# Reading the interface of a minibinder for ATPase inhibitor subunit zeta

The target is ATPase inhibitor subunit zeta from the Rhizobium/Agrobacterium group.

Target sequence: MADRDSRRRYLEKRYILDFAMLQKTRMRRDELLADWAAKRLGRHDLQAYLVELRLAGQADPGDDDVLQKVLADLLGKGVAPSEDQIRTMMNEMMFEAAEALELEASAAARHPDIDSSKASRS

Starting binder: SFYRELLERALSGPDEEFLEEVDEDLEELEEIKEEYKRAGSPRAEELEKRIAYTRDFVEAIKARRARRA

This is the structural model for those sequences.
């Protein structure tokens, strides 16, 4: 078996197996972003706005289309911060989302040794 | 899991060598994606999504580290 084929399988396995958590984190980040943007837009239909954000992100994966959607909406209402400010907020919301999912996973498990058994029993 | 490793490194401090290693891995995955795309494989689209989501999280880590440094 060629070294390139082994390397390919390793990379796909490593980054594919963890994708579910990355996807969950991004979906939770989109909820935070939609909530913030909807409030700034004066919209009461948060779920509808969240659907709009998720549809914008389907055409091209990654944050660029979502950011441009939010920026365009806010510009249309005259309440837009800069593109850099929105990107910074999206990055911080990514960590807020990741921390929320970790807290939910810990609470749902109610298993005091999950992290200590991975880290060490010492 | 790789996700938990990313989160731990983002929270526990700078590790530029790890982030550079992830960036190199993502570049290799881009090449693999292009191979799938030329072959007409539906795996190209799926891999593109996984690369983009990983890159977004890594960029968030880099931005946070720059502020903490």
């Amino acid at each position: 078996m060629a070294d390139r084929d082994s390397r390919r399988r390793y990379l796909e396995k490593r980054y594919i197996l963890d994708f579910a958590m990355l996807q969950k984190t991004r979906m939770r980040r989109d909820e935070l972003l939609a909530d913030w943007a909807a409030k700034r837009l004066g919209r009461h239909d948060l779920q509808a706005y969240l659907v709009e954000l998720r549809l914008a992100g389907q055409a091209d994966p990654g944050d660029d289309d979502v950011l441009q959607k939010v920026l365009a909406d806010l510009l249309g209402k005259g309440v837009a911060p800069s593109e850099d400010q929105i990107r910074t907020m999206m990055n911080e919301m990514m960590f807020e989302a990741a921390e929320a999912l970790e807290l939910e996973a810990s609470a749902a498990a109610r298993h005091p040794d999950i992290d200590s058994s991975k880290a060490s029993r010492s | 899991s790789f996700y938990r490793e990313l989160l731990e490194r983002a929270l526990s401090g700078p590790d530029e060598e790890f982030l550079e290693e992830v960036d190199e891995d993502l570049e290799e995955l881009e090449e693999i994606k292009e191979e799938y795309k030329r072959a007409g494989s539906p795996r190209a689209e799926e891999l593109e999504k996984r690369i983009a989501y990983t890159r977004d999280f890594v960029e968030a880590i880099k931005a946070r580290r720059a502020r903490r440094a």

Every structure and every shift in binding described here is computed, not measured.

## 1. V22E/E48V

Binder Val22 grazes target Tyr15, while binder Glu48 rests on target Pro61, near the like-charged Asp60. Is V22E/E48V likely to harm binding?

Prediction: No, it is likely neutral, and the starting design remains the parent. Val48 keeps the proline contact without the repulsion. Glu22 forms a salt bridge with target Arg14, but binder Glu5 loses its own, so gains and losses may cancel.

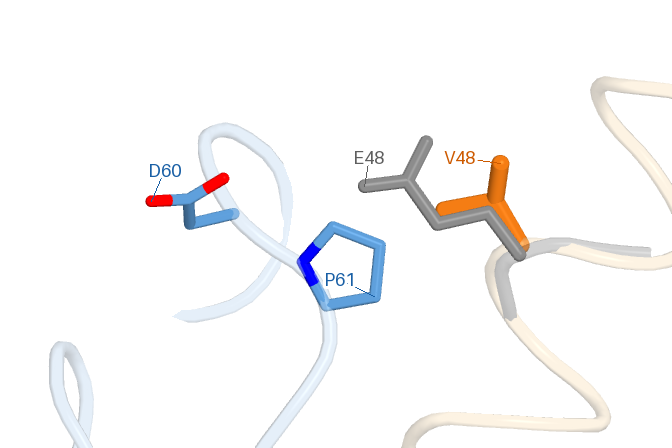
E48V beside target Asp60 and Pro61, with the old side chain gray, the new one orange and target residues blue. Only one of the repeated predictions is pictured each time, with dashes for its possible hydrogen bonds; the text counts only contacts that most of the models share.

## 2. R4N/I32Q

Binder Arg4 pairs with target Glu102, and binder Ile32 lies against target Arg8. Any binding penalty from R4N/I32Q?

Prediction: None, and no bonus either, so the parent stays. Asn4 gives up the salt bridge, while Gln32 keeps the Arg8 contact and adds a hydrogen bond to target Glu12, perhaps compensating.

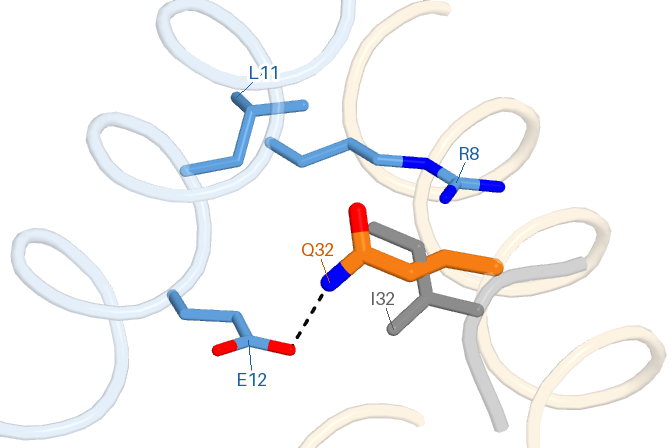
I32Q with target Arg8, Leu11 and Glu12.

## 3. E35A/R43Y/K49F/T54I

Binder Glu35 pairs with target Arg8. On the binder's third helix, Arg43 has no lasting partner, Lys49 touches target Phe19 and Pro61, and Thr54 meets target Tyr15. Do these four changes improve the binder?

Prediction: It appears so, and this variant becomes the parent. Phe49 lies on target Asp60 and Pro61, Ile54 keeps the Tyr15 contact, and Tyr43 brushes target Glu12 and Ile16. More hydrophobic packing may outweigh the lost salt bridge, though no single change can claim the credit.

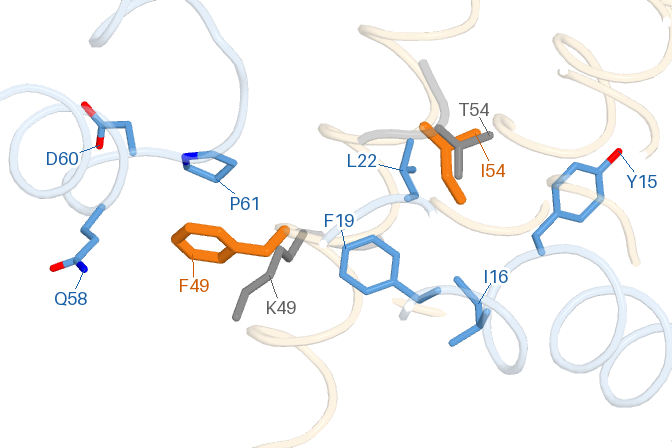
K49F/T54I with target residues including Tyr15, Phe19, Asp60 and Pro61.

## 4. R9K/E46L

Neither Arg9 nor Glu46 of the binder holds a contact with the target. A colleague thinks R9K/E46L binds more poorly than the parent. Would you agree?

Prediction: No, it is expected to bind far more strongly, and it becomes the parent. Neither new residue settles against the target. Binder Phe2 now reaches target Leu22, but the contacts hardly explain so large a gain.

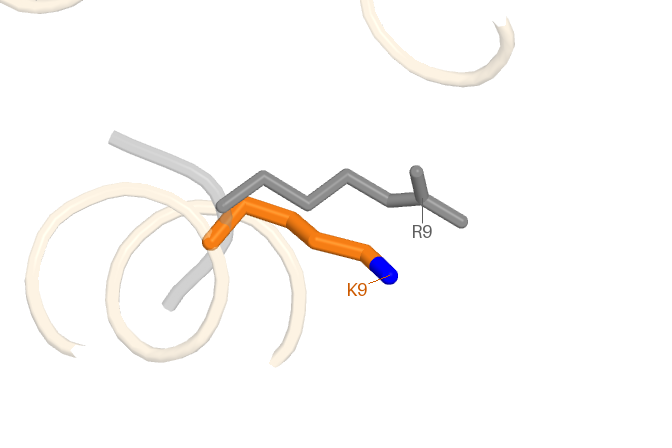
R9K, with no target residue near enough to draw.

## 5. R50L/D56R

Binder Arg50 lies against target Ile16 and Phe19 and hydrogen-bonds to the Ile16 backbone. Binder Asp56 pairs with target Arg26 and bonds to the backbone of target Asp63, despite their shared charge. Would R50L/D56R hurt binding?

Prediction: Yes, it should hurt badly, so neither change is kept. Leu50 retains the packing but loses the hydrogen bond. Arg56 pairs with target Asp63 and bonds to Asn91, apparently a poor exchange for the Arg26 bridge and the backbone bonds.

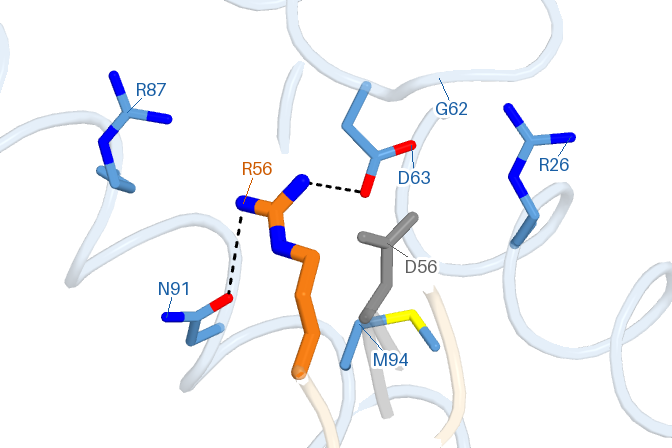
D56R with target residues including Arg26, Asp63 and Asn91.

## 6. Y3L/F49I/Y53M/F57G

These binder aromatics all touch the target: Tyr3 at Met21, Leu22 and Thr25; Phe49 at Gln58, Asp60 and Pro61; Tyr53 at Phe19 and Arg26; and Phe57 at Leu22 and Met94. Is replacing them likely to be harmful?

Prediction: Yes, likely very harmful, and the parent stands. No reliable bound arrangement emerges. Removing so many rings probably strips away too much packing surface.

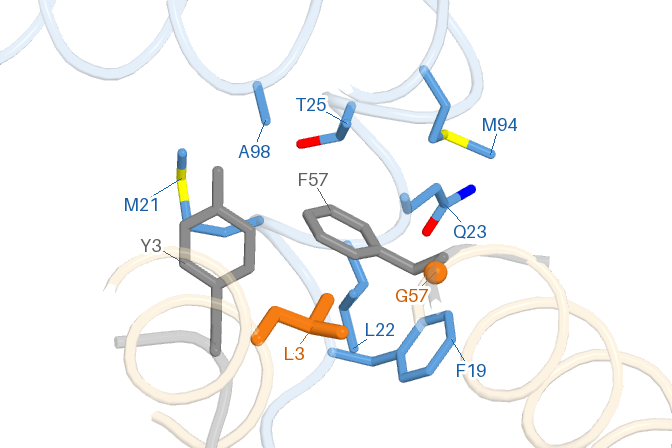
Y3L/F57G overlaid on the parent's pose, near target Met21, Leu22, Thr25 and Met94.

## 7. F2G/R50E

Binder Phe2 nestles against target Arg14, Tyr15 and Leu22, while binder Arg50 bonds to the target's Ile16 backbone. Any penalty from F2G/R50E?

Prediction: Yes, a heavy one, and the variant is dropped. Gly2 makes a backbone hydrogen bond to target Asp18 but has no side chain to pack. Glu50 still touches target Ile16 and Phe19 but cannot donate arginine's hydrogen bond. Either loss could matter.

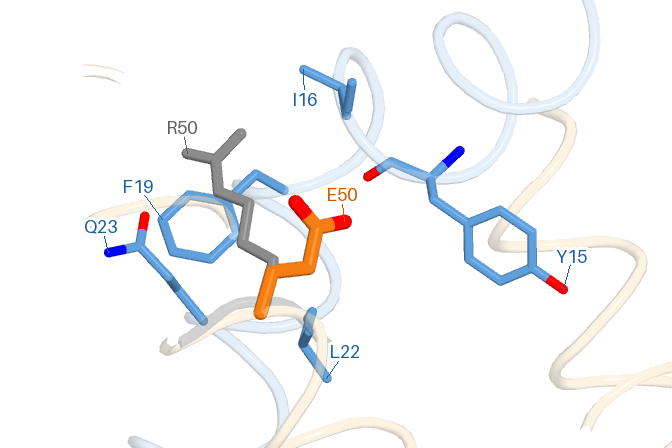
R50E with target residues including Ile16 and Phe19.

## 8. F2I/F18E/I54F/E59L

Alongside binder Phe2, this variant changes Phe18, which grazes target Arg14; Ile54, which meets target Tyr15 and Phe19; and Glu59, which has no regular partner. Is the binder improved?

Prediction: It appears not; modelled binding worsens sharply, and the parent stays. Phe54 adds contact with target Leu22, but Ile2 holds only Arg14, and Glu18 and Leu59 hold nothing. Thinner packing at position 2 is a plausible cause.

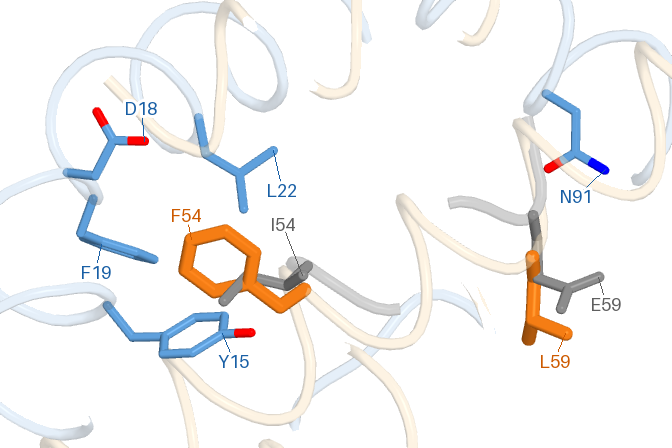
I54F/E59L with target residues including Tyr15, Phe19, Leu22 and Asn91.

## 9. Y3M/A10V/E48N/R64N

Binder Tyr3 hydrogen-bonds to target Thr25, and binder Glu48 rests on target Pro61. Binder Ala10 and Arg64 both touch target Phe95, with Arg64 also pairing with target Glu99. Is my colleague right to expect poorer binding from this variant?

Prediction: Yes, far poorer, so it is set aside. Met3 and Val10 still pack, Asn48 only skims the proline, and Asn64 bonds to the target's Asn91 backbone. The missing Thr25 bond and Glu99 bridge may contribute.

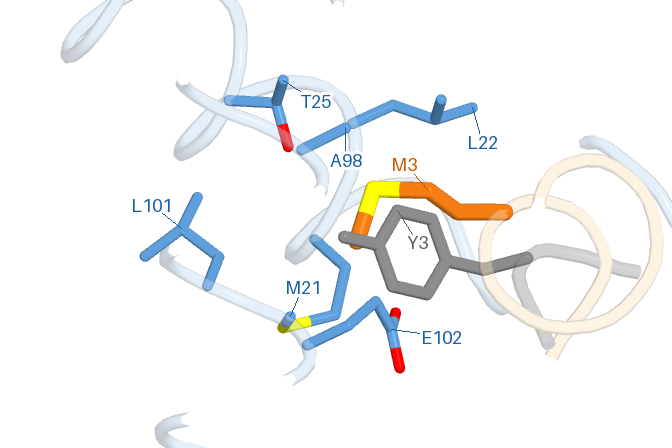
Y3M with target residues including Met21, Leu22, Thr25 and Glu102.

## 10. F2Y/I32F

Binder Phe2 sits against target Arg14, Tyr15 and Leu22, and binder Ile32 against target Arg8. Would F2Y/I32F hurt how the binder sticks?

Prediction: Yes, it is predicted to hurt greatly, and the parent holds. Phe32 spreads across target Arg4, Arg8 and Leu11, yet Tyr2 loses Leu22. A hydroxyl may be unwelcome beside that leucine, although the added bulk at position 32 could also be responsible.

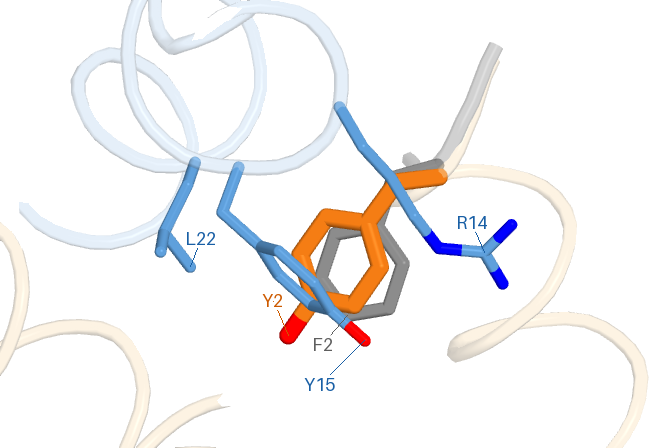
F2Y with target Arg14, Tyr15 and Leu22.

## 11. A10F/D25F

Binder Ala10 touches target Phe95. Binder Asp25 pairs with target Arg7, lies against Leu11 and hydrogen-bonds to Tyr15. Is A10F/D25F likely to be harmful?

Prediction: Yes, severely, and it is not carried forward. The variant cannot be placed on the target with confidence. Phenylalanine cannot supply aspartate's polar bonds, and a ring at position 10 may crowd Phe95.

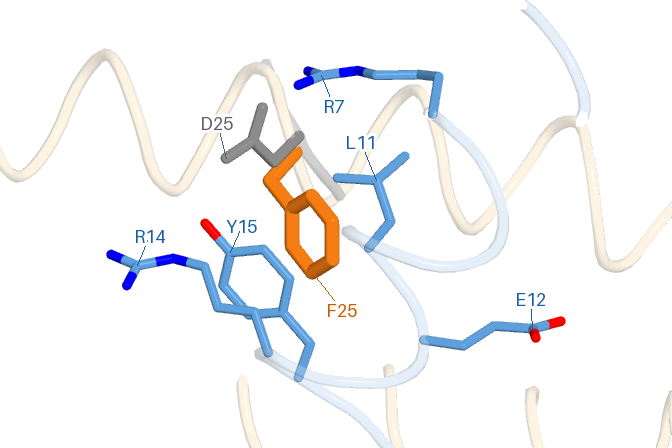
D25F overlaid on the parent's pose, near target Arg7, Leu11 and Tyr15.

## 12. F18D/F57Y

Binder Phe18 only brushes target Arg14, whereas binder Phe57 presses on target Leu22 and Met94. Any binding penalty from F18D/F57Y?

Prediction: Yes, a large one, leaving the parent in place. Asp18 finds no partner. Tyr57 keeps its neighbors and adds target Phe95, but binder Phe2 loses Leu22 and binder Tyr3 loses its bond to target Thr25. The hydroxyl may disturb this hydrophobic patch, or losing Phe18 may unsettle the binder's fold.

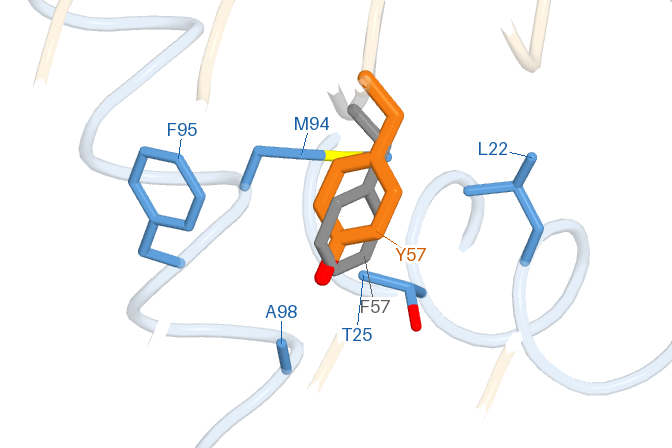
F57Y with target residues including Leu22, Met94 and Phe95.

## 13. F2R/Y43G/L47E/A60S

Here binder Phe2 changes together with Tyr43, which bonds to target Glu12; Leu47, which touches target Ile16; and Ala60, which touches target Asn91. Is the binder improved?

Prediction: It appears not; computed binding falls steeply, and the parent is retained. There is no dependable model of the complex, but putting charges where Phe2 and Leu47 provide hydrophobic packing is probably costly.

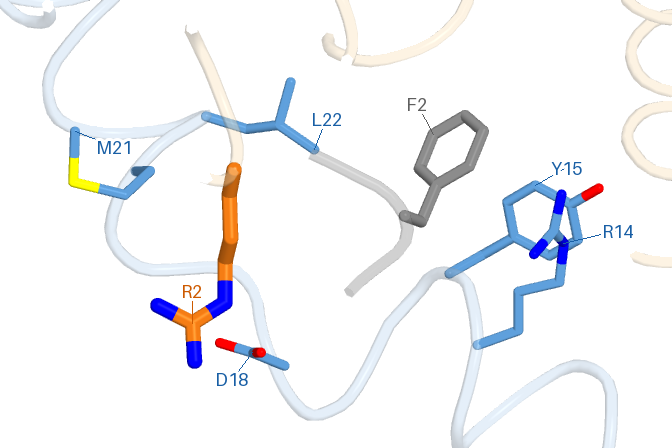
F2R overlaid on the parent's pose, near target Arg14, Tyr15, Asp18 and Leu22.

## 14. Y36Q/F49M/Y53D/A60T

Binder Tyr36 bonds to target Arg8, Phe49 covers the target loop around Pro61, Tyr53 meets target Phe19 and Arg26, and Ala60 touches target Asn91. My colleague expects this variant to bind more weakly. What is your opinion?

Prediction: Much weaker binding is indeed expected, so the parent stays. Where the variant would sit is uncertain. As in variant 6, losing the rings at positions 49 and 53 is a reasonable suspect.

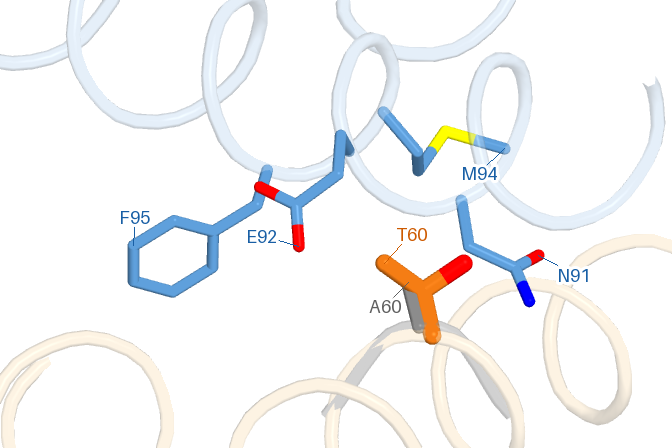
A60T overlaid on the parent's pose, with target Asn91, Glu92, Met94 and Phe95.

## 15. F2R/A10F/R50E/A60S

Binder Phe2, Ala10, Arg50 and Ala60 have contacts that include target Leu22, Phe95, Ile16 and Asn91, respectively. Would these changes together hurt binding?

Prediction: Yes, they should hurt a great deal, and none is kept. No convincing placement is found. Each change has already appeared in another unfavorable combination, so their separate costs remain unknown.

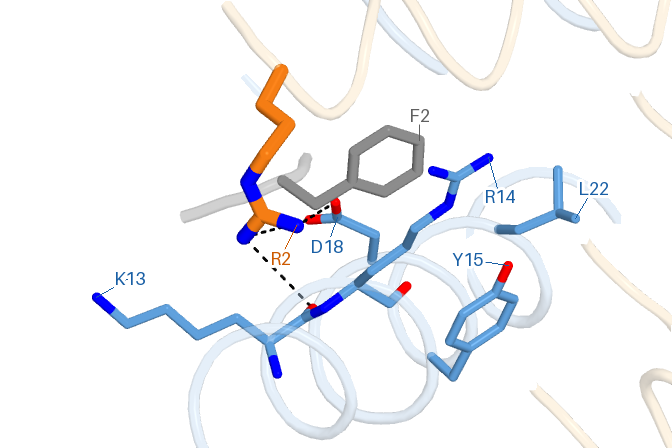
F2R with target residues including Arg14, Tyr15 and Leu22.

## 16. P14Y/A35G

Pro14 lies in a binder loop and Ala35 in its second helix, neither in sustained contact with the target. Is P14Y/A35G likely to be harmful?

Prediction: No, it is likely beneficial, and this variant becomes the parent. The new residues also stay off the interface. Binder Arg67 picks up target Thr88, which might reflect a subtle repositioning, but the contacts offer no clear explanation.

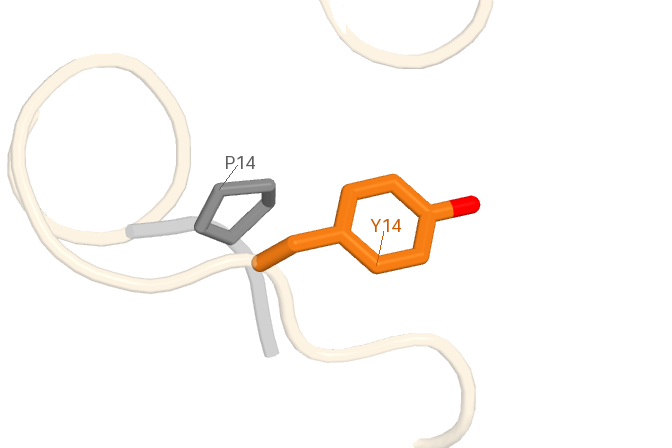
P14Y, with no target residue near enough to draw.

## 17. F2L/L11Y/R50S/A60L

Binder Phe2 still reaches target Leu22, and Arg50 the target's Ile16 backbone. Binder Leu11 touches target Glu99, and binder Ala60 meets target Asn91 and Phe95. Any penalty from changing all four?

Prediction: Yes, a steep one, so the parent stands. Tyr11 gains a hydrogen bond to the Phe95 backbone, and Leu60 keeps alanine's partners. However, Leu2 misses Leu22, and Ser50 loses both the backbone bond and target Phe19, which may outweigh the gains.

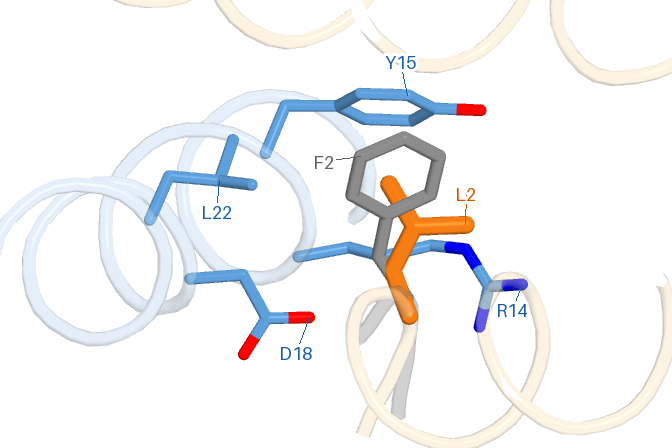
F2L with target Arg14, Tyr15, Asp18 and Leu22.

## 18. Y3N/R64V

Binder Tyr3 lies on target Met21 and Leu22 and bonds to Thr25. In this parent, binder Arg64 pairs with target Glu92 and leans on Phe95. Does Y3N/R64V improve the binder?

Prediction: It appears not; predicted binding is far worse, and the variant is dropped. Asn3 disengages, while Val64 touches target Asn91, Glu92 and Phe95 without a salt bridge. Binder Phe2, Ala10 and Phe57 also shed contacts, suggesting a wider loosening.

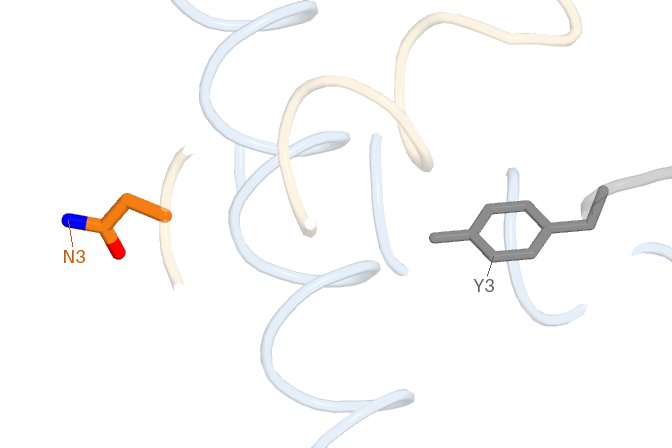
Y3N with the parent overlaid on the variant's pose and no target residue near enough to draw.

## What does this target want from a binder?

The best design is variant 16, which carries R9K/P14Y/E35G/R43Y/E46L/K49F/T54I relative to the start. It is predicted to bind far better than the starting binder, with a confidently modelled interface.

Final binder: SFYRELLEKALSGYDEEFLEEVDEDLEELEEIKEGYKRAGSPYAELLEFRIAYIRDFVEAIKARRARRA

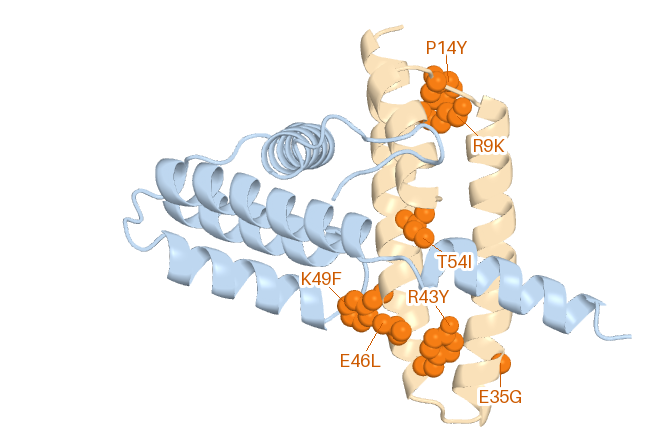
The final complex, with the target pale blue, the binder pale orange and side chains that differ from the start as orange spheres.

The predictions favor aromatic binder side chains over the target's hydrophobic surface: Phe2 on Tyr15 and Leu22, Tyr3 on Met21 and Leu22 with a bond to Thr25, Phe49 on Pro61, Tyr53 on Phe19, and Phe57 on Leu22, Met94 and Phe95. The contact between Phe2 and Leu22 stands out, appearing with the largest gain and vanishing in every weaker variant that can be placed confidently. Binder Leu29, Leu47 and Ile54 add aliphatic packing, while small alanines at 10 and 60 seem to suit target Phe95.

Around this surface, the predictions favor keeping polar partners: binder Asp25 for target Arg7 and Tyr15, Arg50 for the target's Ile16 backbone, Asp56 for target Arg26, and Arg64 for target Glu92 or Glu99. The salt bridges from binder positions 4 and 35 appear dispensable.

They disfavor variants that remove the interface rings, add hydroxyls to Phe2 or Phe57, enlarge those alanines or surrender Arg50's backbone bond, even when new contacts form. Because every variant combines changes, these preferences are inferences. Positions away from the interface also deserve attention, since two of the predicted gains come from there.